# Mutating an antibody Fv against a bacterial DUF2634 domain-containing protein

The starting design is an antibody Fv whose heavy chain (HC) and light chain (LC) sit across a helix and the following loop of a bacterial DUF2634 domain-containing protein.

Target sequence: MTSINTFDLQLTPGELGQQQDLNRVDGRKNLAQAIVNRFYTRRGELTKLGHPSYGSRLYLLMGEPNNIRTRKLAELYIRECLEQESRIAEIKEIRFEPPSRDLDKRNVLLTTIILQPVGESTALNIQLAINL

Starting design: VH: DVQLQESGPSLVKPSQTLSLTCSVTGDTRTILGWSWIRKFPGNRLEYMGYVLTTGVSDYNPSLKSRISITRDTSKNQYYLDLNSVTTEDTATYYCANRLLDYWGQGTLVTVSA VL: DIVLTQSPATLSVTPGNSVSLSCRASQSIDSYLHWYQQKSHESPRLLIKAASVRVSGIPSRFSGSGSGTDFTLSINSVETEDFGMYFCQQGYTDPFTFGGGTKLEIK

Predicted complex (target, then binder):
């Protein structure tokens, strides 16, 4: 099970009517939560419910060192998962922080994902920590 | 942008496999995957499924396990195989990108004895 | 599966008049509803994405509105080239589904 400690949703304030602004904020939060749910679900876990491809392979990285090969695999698994989400128009960036010099934290893969939702001009920024 | 062109037989006999090819040209750098859609007589559209740039495929449950969507990235070609067809599979078949921004011209496939 | 119900099934209009087409979803799809036009012997053409975002090259007389379950495509001052079929499609979750269509025809 991948541990996801944080995610961050960057919202652009609007001066349009409050109901429209609240609906936009809720829609972006709903998408961010759906993406986190995909990462947290092991791919194949929902096969008996008719969703064999739902989820991610991030769980396969448990126990791996935080090195270049692991980060390339993490990027692949993140992209596999995000491409399934119909509300994403473009994956703009997947970035990893270098390993921490703190020995207790060097097996945490700090990840930033920047993507473009369908129909929005403002990118969605998702930050998460993947425990290796 | 992107151009898509369907090719394959226009007539298929019942119980056979319907096989279609989608050939893609143009700038595909932002495309996440490729879809197949069909339009039945009477103007009903059905989304059939997709294959992603990573190779992952998924299908409409209504087609059960009769469908396969695959790719050959070296040829920029994407394939639909639909097994065990009946006359109810008569439709115009379209390929499109994952999010349905770009569509091919469509190809009519008739299933008849 | 998310069911999309389009109404009316047929809409007769004199060119120059304005019309509205309805699409209702069986559950909330936020704003992930898309509108297509399909003329005889042509592929579907995307007009409006995400309920209200007009695709580049689509005339400004087309506009979309709505969120949640109720959506509207509006055509101001219908022109003769606008006649044909109009479909809504939800892009909220797989499998994507389409409405049954509205035929826009000359009165």
């Amino acid at each position: 099970m991948t541990s996801i400690n944080t995610f961050d949703l960057q919202l652009t304030p609007g001066e349009l009517g409050q109901q429209q602004d609240l609906n936009r904020v809720d829609g972006r939060k709903n998408l961010a939560q759906a993406i986190v749910n995909r990462f947290y679900t092991r791919r194949g876990e929902l096969t008996k419910l008719g969703h064999p491809s739902y989820g991610s392979r991030l769980y396969l990285l448990m126990g791996e060192p935080n090195n270049i090969r692991t980060r390339k695999l993490a990027e692949l698994y993140i992209r596999e998962c995000l491409e399934q989400e119909s509300r994403i128009a473009e994956i703009k960036e997947i970035r990893f922080e270098p390993p921490s010099r703190d020995l207790d934290k060097r097996n945490v893969l700090l990840t930033t994902i920047i993507l473009q939702p369908v129909g929005e001009s403002t990118a969605l920024n998702i930050q998460l920590a993947i425990n290796l | 942008d992107v151009q898509l062109q369907e090719s394959g037989p226009s007539l298929v006999k019942p119980s056979q496999t319907l096989s279609l090819t989608c050939s893609v040209t143009g700038d595909t750098r932002t495309i996440l995957g490729w879809s197949w859609i069909r339009k039945f007589p009477g103007n009903r559209l059905e989304y059939m499924g997709y294959v992603l740039t990573t190779g992952v495929s998924d299908y409409n449950p209504s087609l059960k396990s009769r469908i396969s969507i695959t790719r050959d990235t070296s040829k920029n070609q994407y394939y639909l195989d639909l097994n065990s067809v009946t006359t109810e599979d008569t439709a115009t078949y379209y390929c499109a990108n994952r999010l349905l921004d770009y569509w091919g011209q469509g190809t009519l496939v008739t299933v008849s004895a | 599966d998310i069911v999309l119900t389009q109404s009316p099934a047929t809409l007769s209009v004199t060119p120059g008049n304005s019309v509205s087409l309805s699409c209702r979803a069986s559950q909330s799809i936020d704003s992930y509803l898309h509108w297509y036009q399909q003329k005889s012997h042509e592929s579907p053409r995307l007009l409006i994405k995400a309920a209200s975002v007009r695709v580049s090259g689509i005339p400004s007389r087309f506009s979309g509105s709505g969120s949640g379950t109720d959506f509207t495509l509006s055509i101001n001052s219908v022109e003769t080239e606008d006649f044909g079929m109009y479909f809504c499609q939800q892009g909220y979750t797989d499998p994507f589904t389409f409405g049954g269509g509205t035929k826009l025809e000359i009165k």

Numbering runs sequentially along each chain, and residues without an HC or LC label belong to the target. All structures and outcomes here are computed predictions, plausible but untested by experiment.

HC CDR2 covers the helix: HC Leu52 lies against Glu83 and Gln84, while HC Thr53 and HC Thr54 hydrogen-bond to Glu83. HC Leu99 and LC CDR3 meet at Ser86 in the loop, and LC Tyr32 and LC Tyr92 both rest against Arg87. This design is the first reference, the running best from which each variant is made and against which it is judged.

Variant 1. Mutating HC leucine 52 to histidine, in CDR2, gives a design far inferior by the score. Leucine rests against Glu83 and Gln84, whereas the histidine variant has no reliable predicted placement. A rigid, polar ring may fit poorly against this part of the helix.

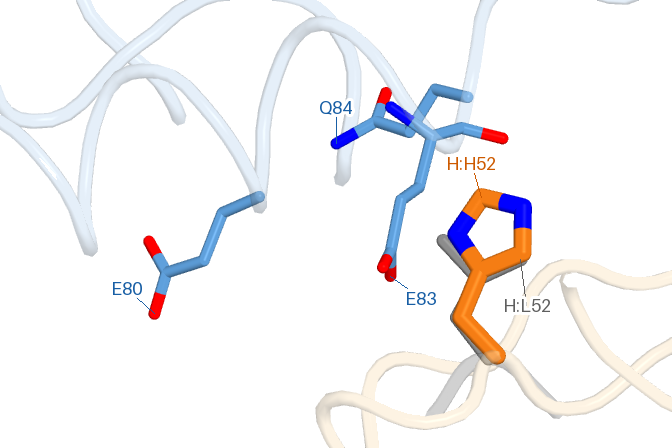
HC leucine 52 to histidine, laid onto the reference pose near Glu80, Glu83 and Gln84, with the old side chain gray, the new one orange and target residues blue. Each close-up shows one of several predicted models, with close polar atoms joined by dashes; the text counts only contacts that most of the models share.

Variant 2. HC valine 56 to leucine, also in CDR2, leaves the score about level, and the reference stands. The longer side chain keeps the contact with Arg43 and reaches Glu80 and Gln84. HC Thr53 and HC Arg98 gain hydrogen bonds to Glu83 while HC Thr54 loses one, so the changes may cancel.

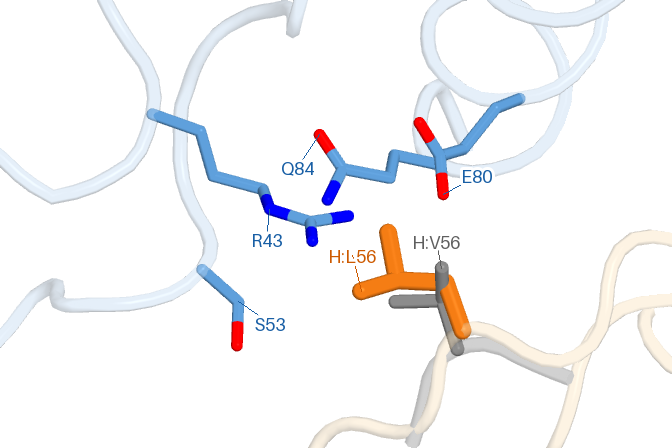
HC valine 56 to leucine, with Arg43, Ser53, Glu80 and Gln84.

Variant 3. With HC threonine 54 to serine in CDR2, the variant roughly ties the reference and is not kept. Serine retains the hydroxyl but lacks threonine's methyl group. It still touches Glu80 and bonds to Glu83, now through backbone, and losing the Arg79 contact appears to cost little here.

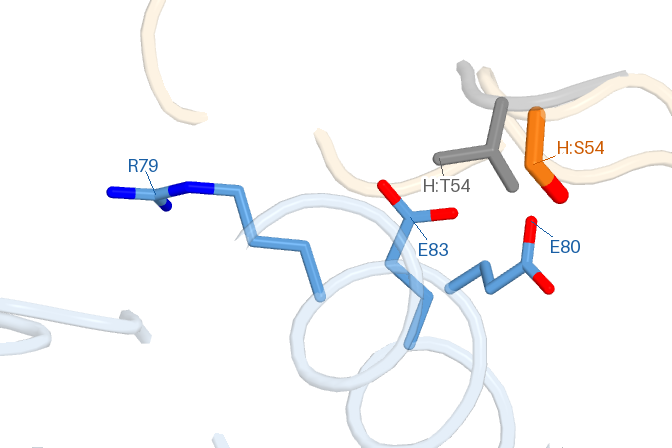
HC threonine 54 to serine, beside Arg79, Glu80 and Glu83.

Variant 4. LC tyrosine 92 to phenylalanine, in CDR3, is inferior by the score. Tyrosine hydrogen-bonds to Asn30, makes a backbone hydrogen bond with Ser86 and leans on Arg87. Removing only its hydroxyl leaves the pose uncertain, which suggests that the ring's polar tip helps position the LC.

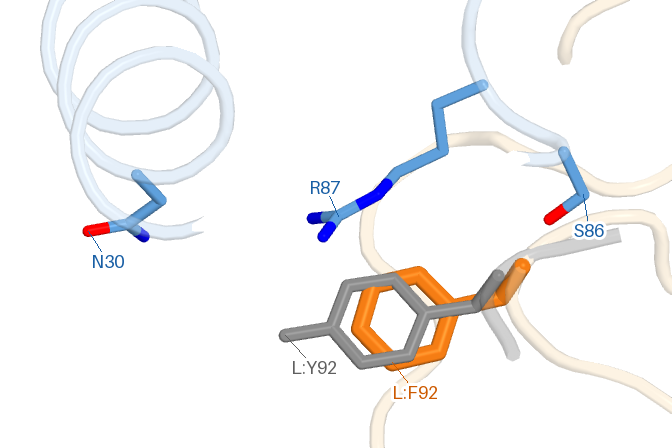
LC tyrosine 92 to phenylalanine, with Asn30, Ser86 and Arg87.

Variant 5. HC leucine 99 to asparagine, in CDR3, is superior by the score and becomes the reference. Leucine presses on Ser86 and Ala89, while asparagine only grazes these two, Ile88 and Val118. Elsewhere, HC Leu32 gains contact with Ile88, and HC Thr53 and HC Thr54 add backbone hydrogen bonds with Glu83. A compact polar residue may suit the loop's polar groups better and let the neighbouring CDRs settle.

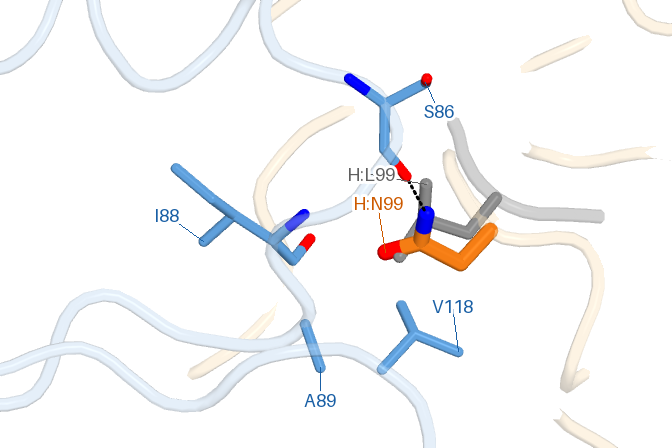
HC leucine 99 to asparagine, among Ser86, Ile88, Ala89 and Val118.

Variant 6. HC threonine 54 to serine, now made alongside HC Asn99, proves far inferior by the score. Serine keeps the Glu80 contact and both bonds to Glu83 but again loses Arg79. This time HC Leu32 also leaves Glu83, HC Thr53 loses its backbone bond there, and LC Asp30 loses its bond to Asn30. A mutation tolerated in one background can be costly in another.

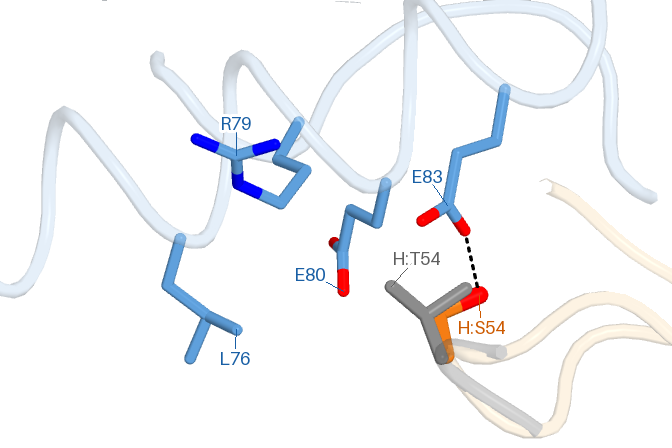
HC threonine 54 to serine, with Leu76, Arg79, Glu80 and Glu83.

Variant 7. Repeating HC valine 56 to leucine on this reference makes no real difference to the score, so valine stays. Valine now only brushes Arg43 and Ser53, while leucine packs against both and Gln84. However, HC Thr54 loses both bonds to Glu83, and LC Ser67 its bond to Asn23. Extra packing again seems to be offset by lost hydrogen bonds.

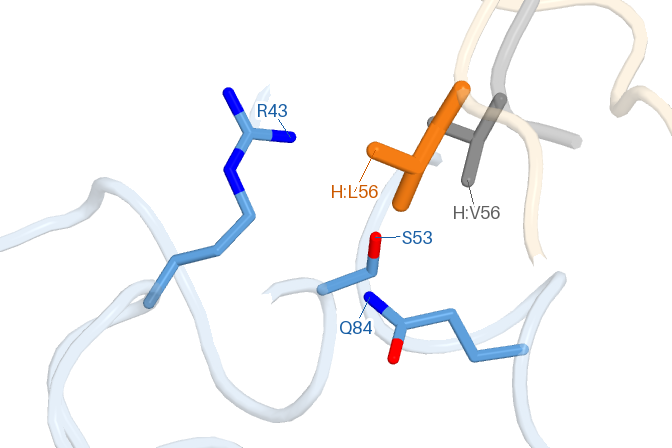
HC valine 56 to leucine, near Arg43, Ser53 and Gln84.

Variant 8. Changing LC tyrosine 92 to aspartate makes the design far inferior by the score. In this reference, tyrosine lies against Arg87 and keeps its backbone bond with Ser86. Aspartate could in principle pair with the arginine, but no dependable pose emerges. A short acid apparently cannot replace the broad ring.

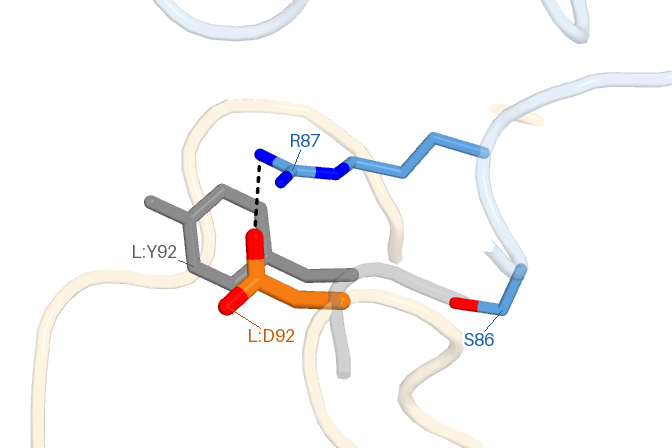
LC tyrosine 92 to aspartate, beside Ser86 and Arg87.

Variant 9. HC asparagine 99 to tryptophan is inferior by a wide margin. Asparagine sits lightly against Ser86, Ile88, Ala89 and Val118, and with tryptophan the Fv cannot be placed with confidence. Since asparagine also outperforms leucine, this position probably has little use for hydrophobic bulk.

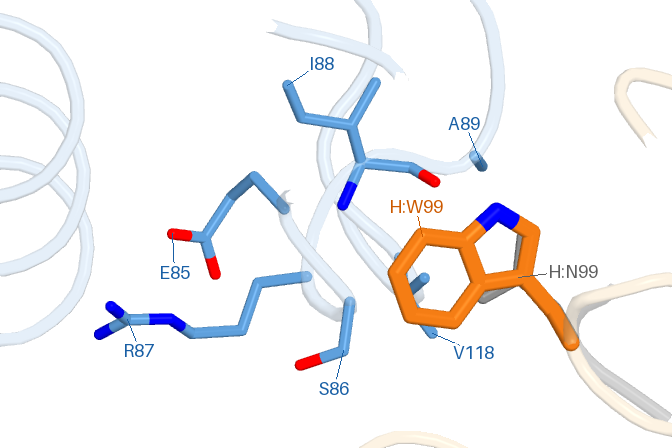
HC asparagine 99 to tryptophan, laid onto the reference pose beside Glu85 through Ala89 and Val118.

Variant 10. The variant carrying LC tyrosine 92 to leucine is far inferior by the score. Leucine preserves both the Ser86 backbone bond and the Arg87 contact. The losses lie elsewhere: LC Asp30 parts from Asn30, LC Tyr32 from Val118 and LC Ser67 from Asn23. Tyrosine may support the wider LC surface in a way that none of its three replacements can.

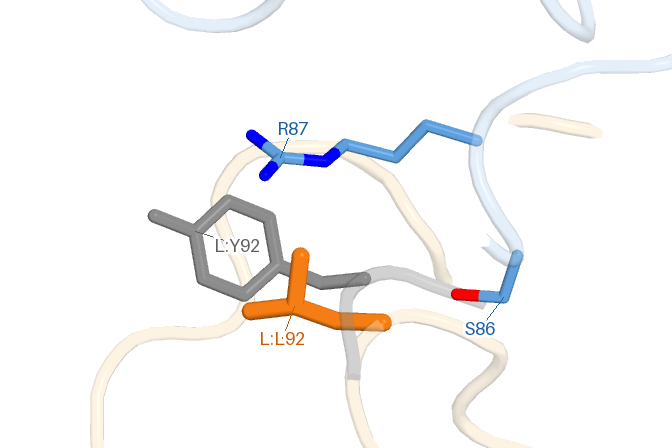
LC tyrosine 92 to leucine, with Ser86 and Arg87.

Variant 11. LC tyrosine 32 to tryptophan, in CDR1, comes out far inferior to the reference. Tyrosine lies against both Arg87 and Val118, while the tryptophan variant has no trustworthy pose. Aromatic character alone seems insufficient, and either the larger ring or the missing hydroxyl could be responsible.

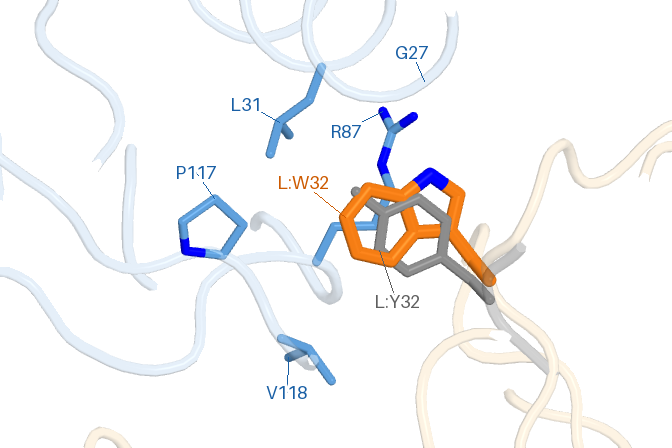
LC tyrosine 32 to tryptophan, among Gly27, Leu31, Arg87, Pro117 and Val118.

Variant 12. Mutating HC leucine 52 to alanine yields a design superior by the score, and this new reference also retains HC Asn99. Alanine keeps the Glu83 contact and gives up Gln84. HC Thr54 now packs against Glu83, HC Arg98 bonds to that residue's backbone, and LC Thr93 gains a backbone bond with Ser86, although HC Thr53 loses one with Glu83. Taken with the histidine result, this suggests that a small side chain lets its neighbours approach the helix.

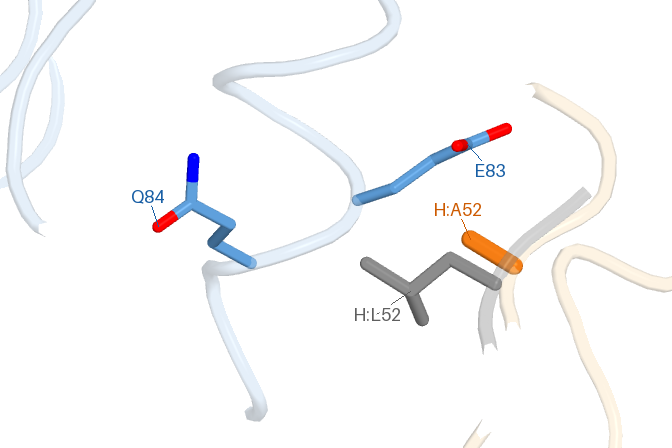
HC leucine 52 to alanine, beside Glu83 and Gln84.

Variant 13. LC phenylalanine 96 to arginine, in CDR3, is inferior by the score. Both side chains touch Ser86. The HC gains hydrogen bonds with Ser53, Glu85 and Ile88, but LC Tyr92 loses its Ser86 bond, LC Tyr32 leaves Val118 and HC Thr54 stops packing on Glu83. A flexible, charged residue may disturb how the two chains share the loop.

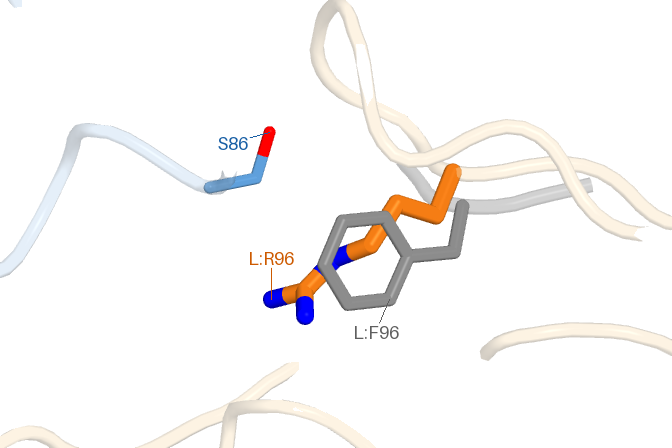
LC phenylalanine 96 to arginine, next to Ser86.

Variant 14. With LC aspartate 30 to leucine in CDR1, the design is inferior to the reference. A hydrogen bond to the target's Asn30 becomes simple packing, as leucine's side chain cannot bond to an amide. LC Tyr32 also loses Val118, and LC Thr93 its bond with Ser86. This site appears to prefer a polar partner.

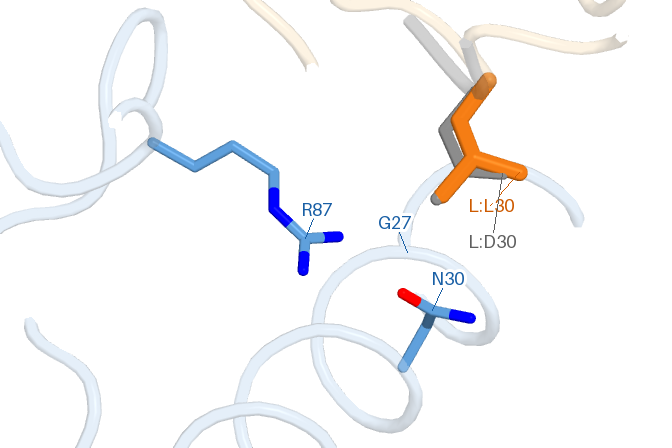
LC aspartate 30 to leucine, with the target's Gly27, Asn30 and Arg87.

Variant 15. HC leucine 32 to arginine, in CDR1, is far inferior by the score. Leucine makes hydrophobic contact with Ile88 and Ile91, an unlikely home for a charge. The variant adopts a different pose, in which arginine forms a salt bridge with Asp21 and touches Asn30. That new pairing does not seem to compensate for leaving the earlier arrangement.

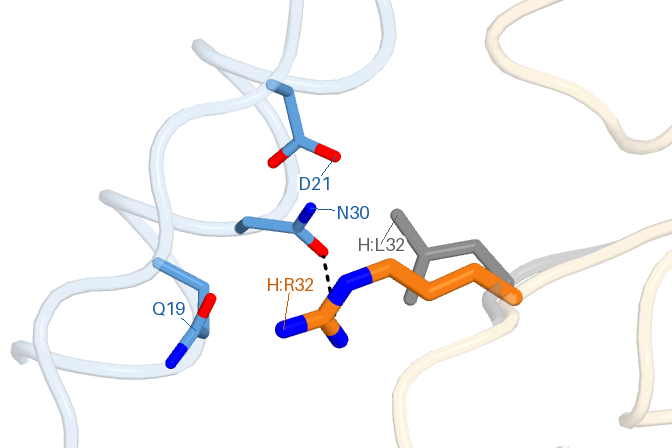
HC leucine 32 to arginine, with the reference laid onto the variant's pose near Gln19, Asp21 and Asn30.

Variant 16. Changing HC tyrosine 50 to glutamine, in CDR2, leaves the design far inferior by the score. Tyrosine only skims Glu83 and Gln84, yet with glutamine no convincing pose is found. Such light contacts do not explain the loss, though the ring may help hold the antibody's own loops in shape.

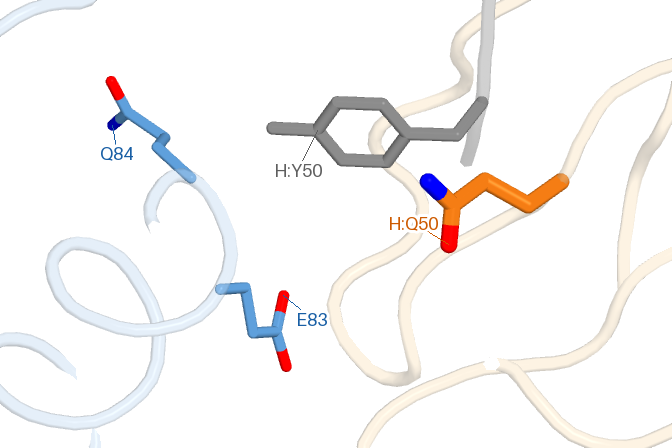
HC tyrosine 50 to glutamine, near Glu83 and Gln84.

The best design overall is variant 12, which carries HC leucine 52 to alanine and HC leucine 99 to asparagine. It is far superior to the start by the score, and its interface is predicted with moderate confidence.

Final design: VH: DVQLQESGPSLVKPSQTLSLTCSVTGDTRTILGWSWIRKFPGNRLEYMGYVATTGVSDYNPSLKSRISITRDTSKNQYYLDLNSVTTEDTATYYCANRNLDYWGQGTLVTVSA VL: DIVLTQSPATLSVTPGNSVSLSCRASQSIDSYLHWYQQKSHESPRLLIKAASVRVSGIPSRFSGSGSGTDFTLSINSVETEDFGMYFCQQGYTDPFTFGGGTKLEIK

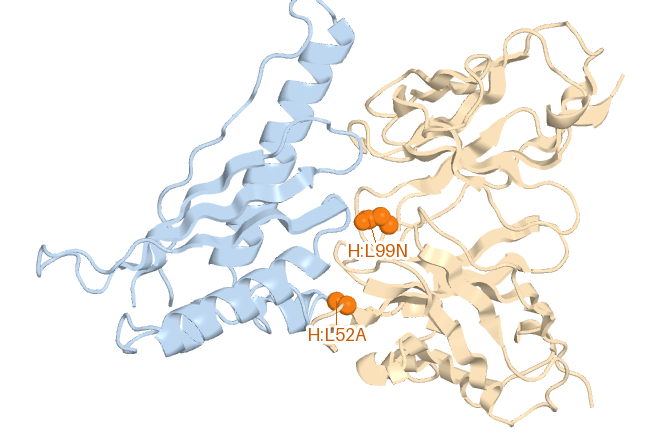
The whole final complex, with the target pale blue, the binder pale orange and the side chains that differ from the start as orange spheres.

Against this target, the predictions favor a binder that gathers hydrogen bonds around Glu83 on the helix and Ser86 in the loop. HC Thr53, HC Thr54 and HC Arg98 serve the first, while HC Asn99 and LC residues 91 to 93 serve the second. The preferred side chains are small at HC 52, compact and polar at HC 99, and threonine at HC 54 once HC Asn99 is present.

Around that core, the predictions favor tyrosines at LC 32 and LC 92 against Arg87, aromatic rings at LC 96 and HC 50, a hydrophobic residue at HC 32 for Ile88 and Ile91, and a hydrogen-bonding partner for Asn30 at LC 30. HC 56 accepts valine or leucine about equally. The changes they disfavor are larger rings at HC 52, HC 99 or LC 32, arginine at HC 32 or LC 96, leucine at LC 30, and every tested replacement for LC Tyr92 or HC Tyr50.